Q: The target is a DUF302 domain-containing protein from Pseudonocardia, and the binder is an antibody Fv.
Target sequence: MNDVLITLSTDNFQQTVARLERELADRGLDVFARVDHAANAKTVGLRMPATLVLTFGSPLAGTPLMIDTPDLALDLPLRVLIRQTDHGVELVSTNPEALLERHGLAPASAAPLNGIKTIMSAAAGVRP
Starting binder, heavy chain (H:) then light chain (L:): VH: QVQLVESGGGVVQPGRSLRLSCAASGFISSFDEMHWVRQAPGKGLEWVALILMKNDIKYYSDSVKGRFTISRDNSKNTLYLQLKSLRPDDTAVYYCVGLPDSSSDEDYGHWGQGTLVTVSS VL: DIQMTQSPSSLSASIGDRVTITCRASRHIYSFLNWYQHKPGRAPKLLIYEANKLQAGVPSRFSGSGSGTDFTFTISSLQPEDFATYYCQQMYLSPTAFGGGTKVDIK

The predicted pose of the binder on its target:
């Protein structure tokens, strides 16, 4: 079982970020945090490829899981990494099934979190 | 297309000061960073200073540190380089350079035409 | 600080020749290296960014390769308009630095 899900975007970095934000807004999901690693590197005089992490989610999906397995709060809500590579722009997220398996839960318990897969595909410009 | 135009160059005596200006046709706040680069007569390009536009963090080459100050005024859409304690080896054409979001932007390095600073007795 | 050693300092070549210029960084800079063309009386022009990425509008006869500390810039078939001085620049660490330049003269 892969620990991460990776999807190649059909567009450049800025367009991919904008599409992800639109997909989140259309689904009524708030962005809880943004970490712009490339911008942060510049503040200490370093460069890196474009690398952005968005944290977003729904309490509806995550709350029952965290009540049943409190340590999941360390790993929820899920995040999407958008990164520039030599062969294009990638979206990367934790695989929900692998996450729950790490916490000693059955992979099927990930069903409430599987919306991340649809969001990543849509943000990448790929039809489901 | 963004254009950058430098001004403020001239002939000055050693020890004097000048302020160089760089006016942009677009908003300078849209750049991620802006730089000054110079070329002395018969010499190669030398990086002088940069400013990060989001947080105002600044870096200087060792040859100018403590003497030159980079700054900007977003309301006037202008980048500045204050040159103090000028020496003959500061004689150069000074270029203003704007870097749009360099981590994802295809158009790196908008250069101005340069302004000449001559430091001589 | 990172020093950039560019070679050769000058060269002469005929129209149609393959021209190769090298830069070496004093420290590992990954692929954060730019190449510029500079003609007298004009502003420098970015040709290659991130070691091997061609800037928009730049002819495909220009290319770059390398990573880490050793980088190469190539003009596959020299044209009359390619008479210029070429510079590399490391973009990994601030303060940034240029190489010493390579003057390309056309015979």
């Amino acid at each position: 079982m892969n620990d991460v899900l990776i999807t190649l975007s059909t567009d450049n970095f800025q367009q991919t970020v904008a599409r992800l934000e639109r997909e989140l807004a259309d689904r009524g999901l708030d962005v809880f945090a943004r970490v712009d690693h490339a911008a942060n590197a510049k503040t200490v005089g370093l460069r890196m490829p474009a690398t952005l992490v968005l944290t977003f989610g729904s309490p509806l999906a995550g709350t029952p899981l965290m009540i049943d397995t409190p340590d999941l709060a360390l790993d929820l809500p899920l995040r999407v990494l958008i990164r520039q590579t030599d062969h294009g722009v990638e979206l990367v997220s934790t695989n929900p099934e692998a996450l729950l398996e790490r916490h000693g839960l059955a992979p099927a318990s990930a069903a409430p979190l599987n919306g991340i897969k649809t969001i990543m595909s849509a943000a990448a410009g790929v039809r489901p | 297309q963004v254009q950058l135009v430098e001004s403020g160059g001239g002939v000055v005596q050693p020890g004097r000061s000048l302020r160089l200006s760089c006016a942009a046709s677009g908003f300078i706040s849209s750049f991620d960073e802006m730089h000054w680069v110079r070329q002395a007569p018969g010499k190669g390009l030398e990086w002088v200073a940069l400013i990060l536009m989001k947080n105002d963090i600044k870096y200087y080459s060792d040859s100018v540190k403590g003497r030159f100050t980079i700054s900007r005024d977003n309301s006037k859409n202008t980048l500045y380089l204050q040159l103090k304690s000028l020496r003959p080896d500061d004689t150069a054409v000074y270029y203003c350079v704007g870097l749009p979001d360099s981590s994802s932007d295809e158009d790196y390095g908008h250069w101005g035409q340069g302004t000449l600073v001559t430091v001589s007795s | 600080d990172i020093q950039m050693t560019q070679s050769p300092s000058s060269l002469s070549a005929s129209i149609g020749d393959r021209v190769t210029i090298t830069c070496r960084a004093s420290r590992h800079i990954y692929s954060f290296l730019n190449w510029y063309q500079h003609k007298p009386g004009r502003a420098p022009k970015l040709l290659i960014y991130e070691a091997n990425k061609l800037q928009a509008g730049v002819p495909s006869r220009f290319s770059g390769s390398g990573s880490g500390t050793d980088f190469t810039f190539t003009i596959s078939s020299l044209q009359p308009e390619d008479f210029a001085t070429y510079y590399c620049q490391q973009m990994y660490l601030s303060p940034t630095a240029f190489g010493g330049g390579t003057k390309v003269d056309i015979k």
All structures and binding outcomes discussed here are computed predictions, not laboratory measurements. Residues are numbered straight along each chain, not by an antibody scheme. Each mutation is made in the working design, meaning the best so far. The first is L:S94M, which swaps a small polar serine for a longer, greasier methionine in CDR-L3. I would appreciate it if you could let me know whether it tends to improve or spoil binding to the target.

A: It tends to improve it, by a large predicted margin, so L:Met94 joins the working design. The starting design has no reliably modelled pose, so there are no earlier contacts to compare. In the new model, L:Met94 lies against the target's Lys42 and Gly45, and its backbone hydrogen-bonds with the backbone of Gly45. A likely reason is that methionine offers more nonpolar surface than serine.

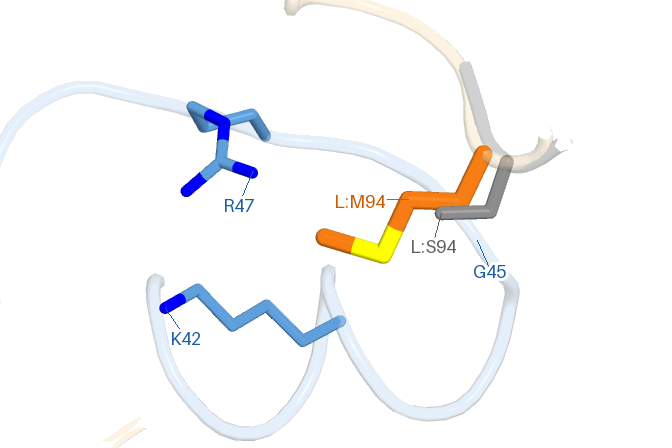
Close-up of L:S94M with the target's Lys42, Gly45 and Arg47; the old side chain is gray, the new one orange and the target's residues blue. Dashes in these pictures mark polar contacts in a single prediction; the text counts only contacts that most of the models share.

Q: What is the expected affinity change for H:M53I, which trades one nonpolar side chain for a branched one in CDR-H2?

A: None to speak of; the prediction is level, and the working design keeps H:Met53. Neither the methionine nor the isoleucine makes a lasting contact with the target in the models. That fits a position where the choice between two greasy side chains matters little.

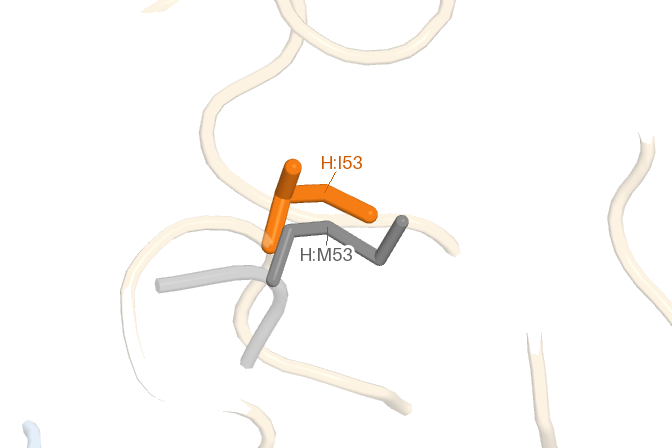
Close-up of H:M53I, with no target residue close enough to be drawn.

Q: Could H:Y59Q boost binding to the target? It replaces an aromatic tyrosine in CDR-H2 with glutamine, which is polar but has no ring.

A: No, it likely reduces binding, and by a large predicted margin. The working design keeps H:Tyr59, whose side chain hydrogen-bonds to the backbone of the target's Lys42 and Gly45 while also resting against Gly45. With glutamine, the model no longer settles on a trustworthy pose. Glutamine can still hydrogen-bond, so the missing aromatic ring is a plausible part of the loss.

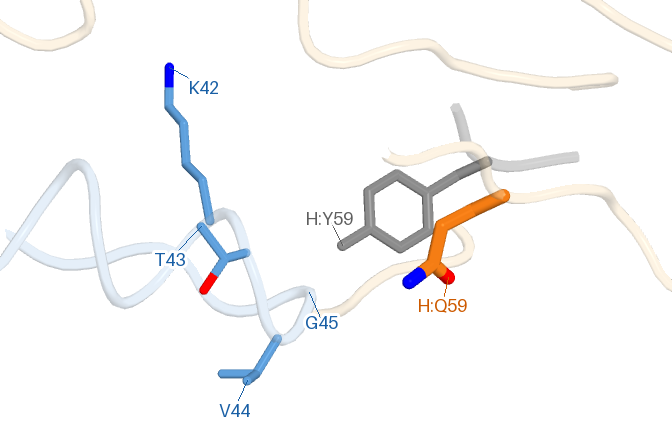
Close-up of H:Y59Q with the target's Lys42, Thr43, Val44 and Gly45.

Q: Next come three CDR-L3 mutations together: L:M91D + L:M94V + L:T96G. Should this variant be considered a downgrade from the working design?

A: Yes, a downgrade, and a large one by prediction; none of the three is kept. In the working design, L:Met91 sits against the target's Arg47 and hydrogen-bonds to it through its own backbone. L:Met94 covers Lys42 and Gly45, while L:Thr96 has no lasting contact. The triple variant has no dependable modelled pose. An acid near Arg47 might look attractive on charge alone, so simple charge matching does not account for the result, and the three changes cannot be separated.

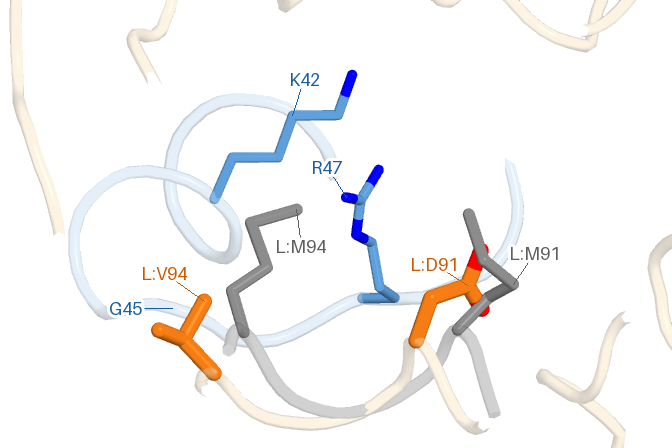
Close-up of L:M94V and L:M91D with the target's Lys42, Gly45 and Arg47.

Q: Quick sanity check on H:S103L, a small polar residue turned into a larger greasy one in CDR-H3: gain, loss or wash?

A: A wash, by prediction, so H:Ser103 stays. Serine already touches the target's Phe13. Leucine does too, and the model adds a backbone-to-backbone hydrogen bond with Gln14. That extra contact brings no predicted benefit, and the contacts do not say why.

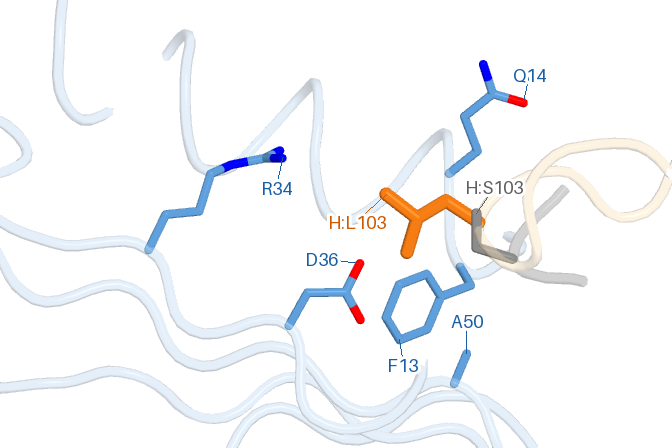
Close-up of H:S103L with the target's Phe13, Gln14, Arg34, Asp36 and Ala50.

Q: Will H:E33I let the binder engage the target more strongly? It puts a nonpolar isoleucine in place of a negatively charged glutamate in CDR-H1.

A: No, far less strongly, according to the prediction, and H:Glu33 remains. That glutamate forms salt bridges with two positively charged target residues, Lys42 and Arg47. The isoleucine variant yields no pose worth trusting. As this is a single mutation, the loss belongs to this position, and the likely reason is that isoleucine has no charge to offer the two basic residues.

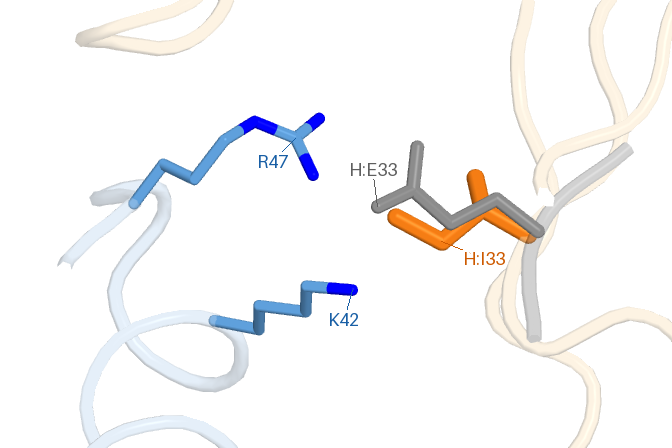
Close-up of H:E33I, laid onto the earlier design's pose, with the target's Lys42 and Arg47.

Q: Now a pair, L:S31K + L:L93Q. The first puts a positive charge in CDR-L1; the second swaps a greasy leucine for polar glutamine in CDR-L3. Does the pair tend to improve or spoil binding?

A: It tends to improve it, by a plain predicted margin, and both mutations enter the working design. L:Ser31 has no lasting contact, whereas L:Lys31 forms a salt bridge with the target's Asp86. L:Leu93 only grazes Gly45 and Leu46, while L:Gln93 rests more firmly against Leu46. The new pairing of opposite charges is an appealing explanation, but the two mutations were not tested apart.

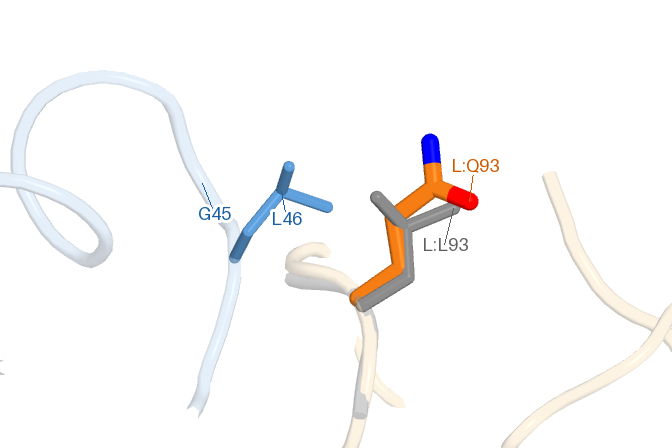
Close-up of L:L93Q with the target's Gly45 and Leu46.

Q: What affinity change is expected for H:Y108F, which removes only the hydroxyl from a tyrosine in CDR-H3?

A: None to speak of, by prediction, and H:Tyr108 stays. The tyrosine makes just a glancing contact with the target's Arg47, and the phenylalanine makes no lasting one. So little contact is at stake that a level result is unsurprising.

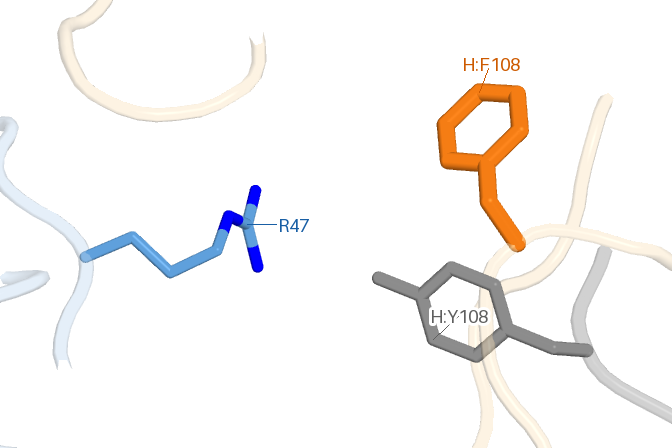
Close-up of H:Y108F with the target's Arg47.

Q: Could H:K54E, a full reversal of charge in CDR-H2, boost binding?

A: No, binding likely stays level, and H:Lys54 is retained. The lysine lightly brushes the target's Asp36; the glutamate lightly brushes Ala39 instead. Elsewhere, H:Glu33 loses its packing against Lys42, without a predicted penalty overall. Reversing the charge probably matters little because the contact here is so slight.

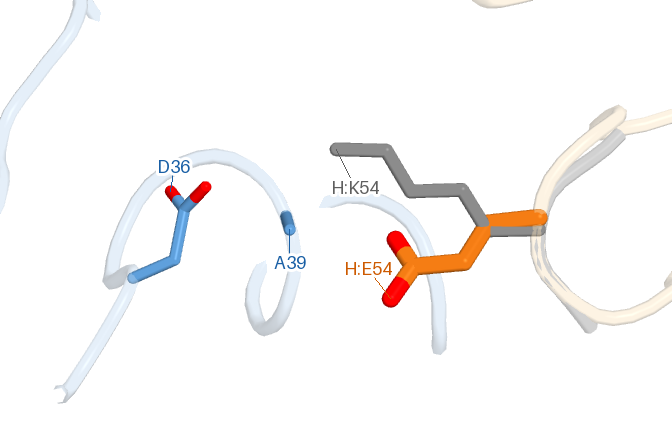
Close-up of H:K54E with the target's Asp36 and Ala39.

Q: Is L:K53H + L:M91R a downgrade from the working design? It changes a lysine in CDR-L2 to histidine and gives CDR-L3 a positively charged arginine.

A: Yes, a downgrade, of plain predicted size, so neither mutation is kept. L:Lys53 has only a faint contact with the target's Asp86, which histidine loses. L:Met91 sits against Arg47 with a hydrogen bond from its backbone, whereas L:Arg91 brings a like charge close to that same residue. L:Met94 also loses its packing against Lys42. Repulsion between the two arginines may contribute, though the pair leaves each mutation's share open.

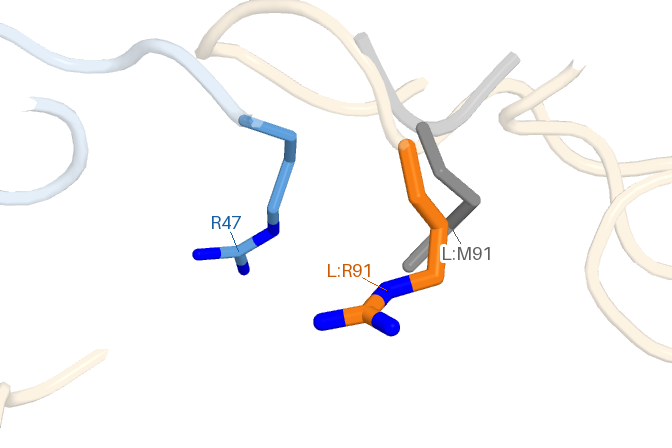
Close-up of L:M91R with the target's Arg47.

Q: Quick check on H:I57M + H:Y108F + L:Y92H, which touches CDR-H2, CDR-H3 and CDR-L3: gain, loss or wash?

A: A loss, and a large one by prediction; the working design is unchanged. There, H:Ile57 packs against the target's Thr43. L:Tyr92 covers Leu46 and shares a backbone-to-backbone hydrogen bond with Arg47. The variant has no pose the model supports with confidence. H:Y108F is predicted to be neutral on its own, so suspicion falls on the other two, which this test cannot tell apart.

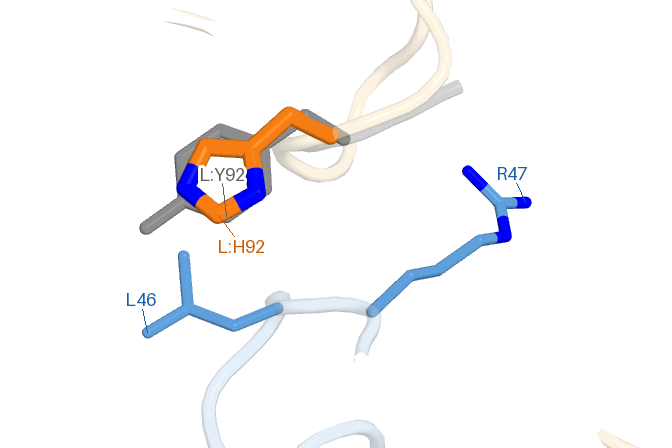
Close-up of L:Y92H with the target's Leu46 and Arg47.

Q: Will H:L52M + H:D105E let the binder engage the target more strongly? Both are conservative: greasy for greasy in CDR-H2, acid for slightly longer acid in CDR-H3.

A: No, less strongly, by a plain predicted margin, and both original residues stay. Leucine and methionine at H:52 both pack against the target's Lys42. H:Asp105 hydrogen-bonds to Asn12 and rests against it, but H:Glu105 merely skims Gln84. L:Met94 loses its packing on Lys42 as well. The extra length of glutamate may disturb the Asn12 contact, yet the pair does not prove which mutation costs more.

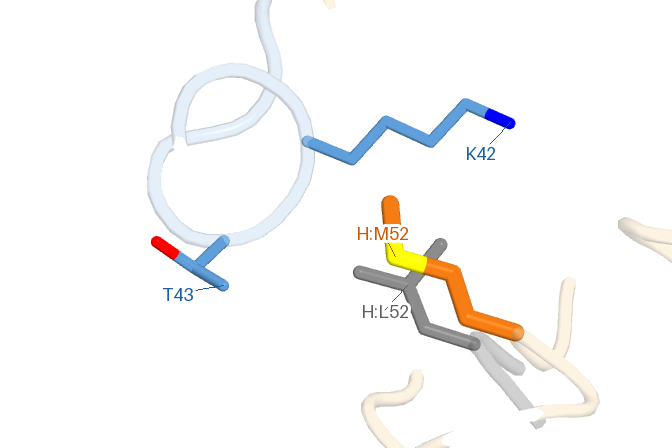
Close-up of H:L52M with the target's Lys42 and Thr43.

Q: Does H:N55D + L:F32Y tend to improve or spoil binding? One adds a negative charge in CDR-H2; the other adds a hydroxyl to a phenylalanine in CDR-L1.

A: It tends to spoil it, by a plain predicted margin, so neither is adopted. At H:55, asparagine and aspartate alike make only a marginal contact with the target's Thr43. L:Phe32 packs against Arg47, Met48 and Pro49, while L:Tyr32 keeps the first two and loses Pro49. H:Glu33 again gives up its packing on Lys42. The added polar group may suit the nonpolar Pro49 poorly, but the two mutations remain entangled.

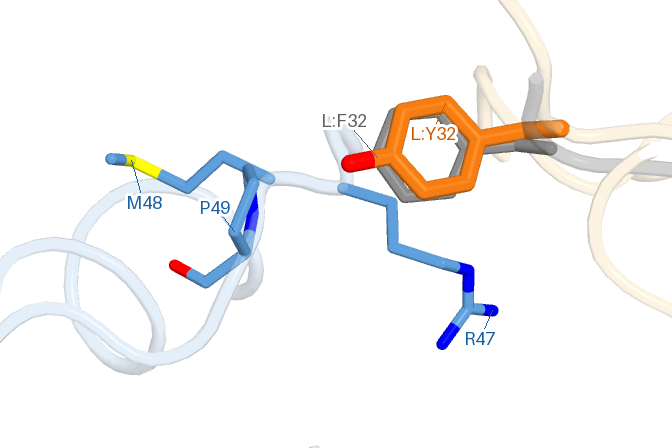
Close-up of L:F32Y with the target's Arg47, Met48 and Pro49.

Q: What is the expected affinity change for H:P100R + L:N52S + L:P95K, a trio in CDR-H3, CDR-L2 and CDR-L3 that adds two positive charges?

A: An increase, of plain predicted size, and all three enter the working design. None of these positions has a lasting target contact before or after. The differences lie elsewhere. H:Ser104 gains a hydrogen bond from its backbone to the target's Asn12 and one from its side chain to the backbone of Gln14, and L:Met94 now also reaches Arg47. Against that, H:Asp32 loses a salt bridge with Lys42, H:Glu33 loses packing on Lys42, and L:Gln93 loses packing on Leu46. With contacts both won and lost, the models do not clearly explain the improvement.

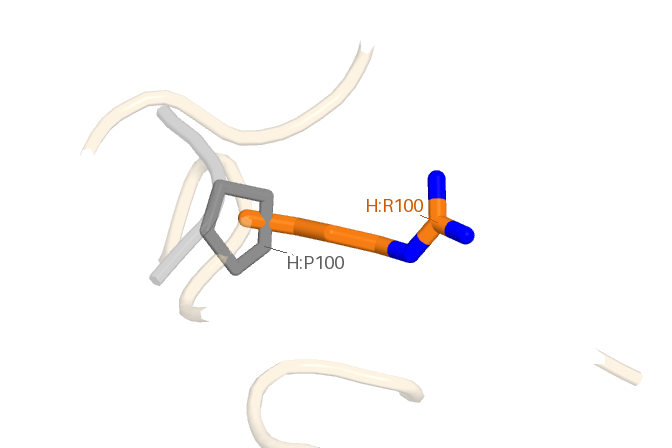
Close-up of H:P100R, with no target residue close enough to be drawn.

Q: Could H:I57Y + H:Y59L + L:Y92F boost binding? It adds a ring at one CDR-H2 position, removes one at another, and takes a hydroxyl off a CDR-L3 tyrosine.

A: No, it likely reduces binding, by a large predicted margin, and the working design stands. H:Ile57 packs against the target's Thr43, but H:Tyr57 only skims Lys42 and Thr43. H:Tyr59 hydrogen-bonds through its side chain to the backbone of Lys42, Thr43 and Gly45; H:Leu59 has no lasting contact. L:Phe92 keeps the tyrosine's contacts with Leu46 and Arg47. Losing the polar, aromatic tyrosine at H:59 is a likely contributor, though the trio does not isolate it.

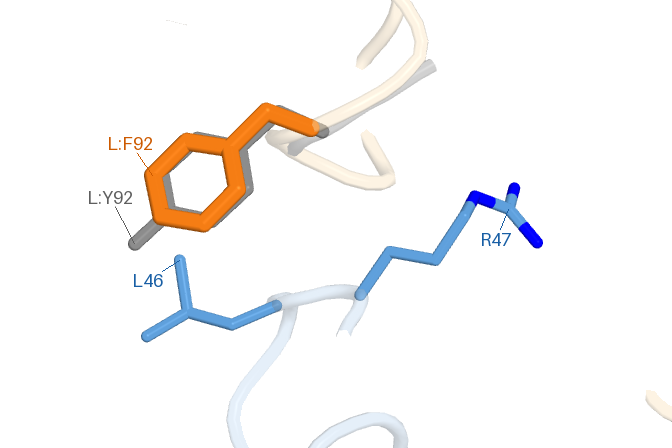
Close-up of L:Y92F with the target's Leu46 and Arg47.

Q: Which design is the overall best, and what does this target want from a binder?

A: The best is the working design that carries H:P100R, L:S31K, L:N52S, L:L93Q, L:S94M and L:P95K. It is predicted to bind far better than the start, with a confidently modelled interface.
Final sequences, heavy chain then light chain: VH: QVQLVESGGGVVQPGRSLRLSCAASGFISSFDEMHWVRQAPGKGLEWVALILMKNDIKYYSDSVKGRFTISRDNSKNTLYLQLKSLRPDDTAVYYCVGLRDSSSDEDYGHWGQGTLVTVSS VL: DIQMTQSPSSLSASIGDRVTITCRASRHIYKFLNWYQHKPGRAPKLLIYEASKLQAGVPSRFSGSGSGTDFTFTISSLQPEDFATYYCQQMYQMKTAFGGGTKVDIK

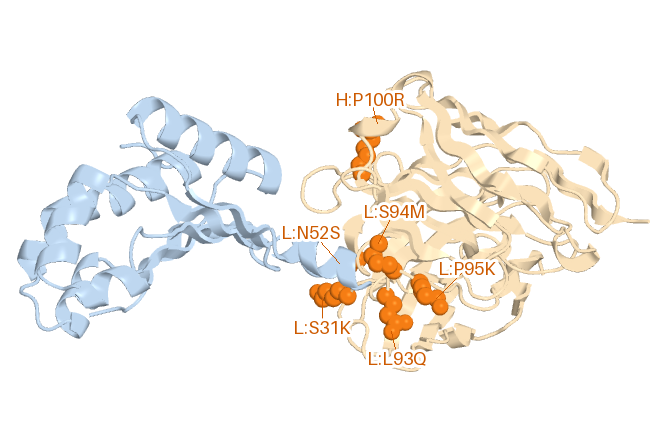
The whole final complex, with the target pale blue, the binder pale orange and the side chains that differ from the start as orange spheres.

The predictions favor a binder built around the target's stretch from Lys42 to Pro49. Its two basic residues, Lys42 and Arg47, call for an acid at H:33; isoleucine there is heavily penalized on its own. H:59 favors tyrosine, which combines a ring with a hydrogen-bonding group. Glutamine fails there alone, and leucine fails within a trio.

In CDR-L3, methionine at L:94 is the clearest single gain. Methionine at L:91 also looks preferable, since variants with aspartate or arginine there do worse, though always alongside other changes. Phenylalanine at L:32 and isoleucine at H:57 fit their nonpolar contacts, again with evidence only from combinations. A lysine at L:31 facing Asp86 is promising, but its benefit is not separated from that of L:Gln93.

On the other side of the interface, H:Asp101, H:Ser103 and H:Ser104 reach Asn12, Phe13, Gln14 and Gln84 in the final model. H:103 tolerates leucine as well as serine. H:53, H:54 and H:108 also accept the single changes tried, so they offer freedom rather than obvious gains.

What the predictions advise against is removing the acid at H:33 or the tyrosine at H:59. They also urge caution about placing a positive charge beside Arg47, and about changing several contact residues at once.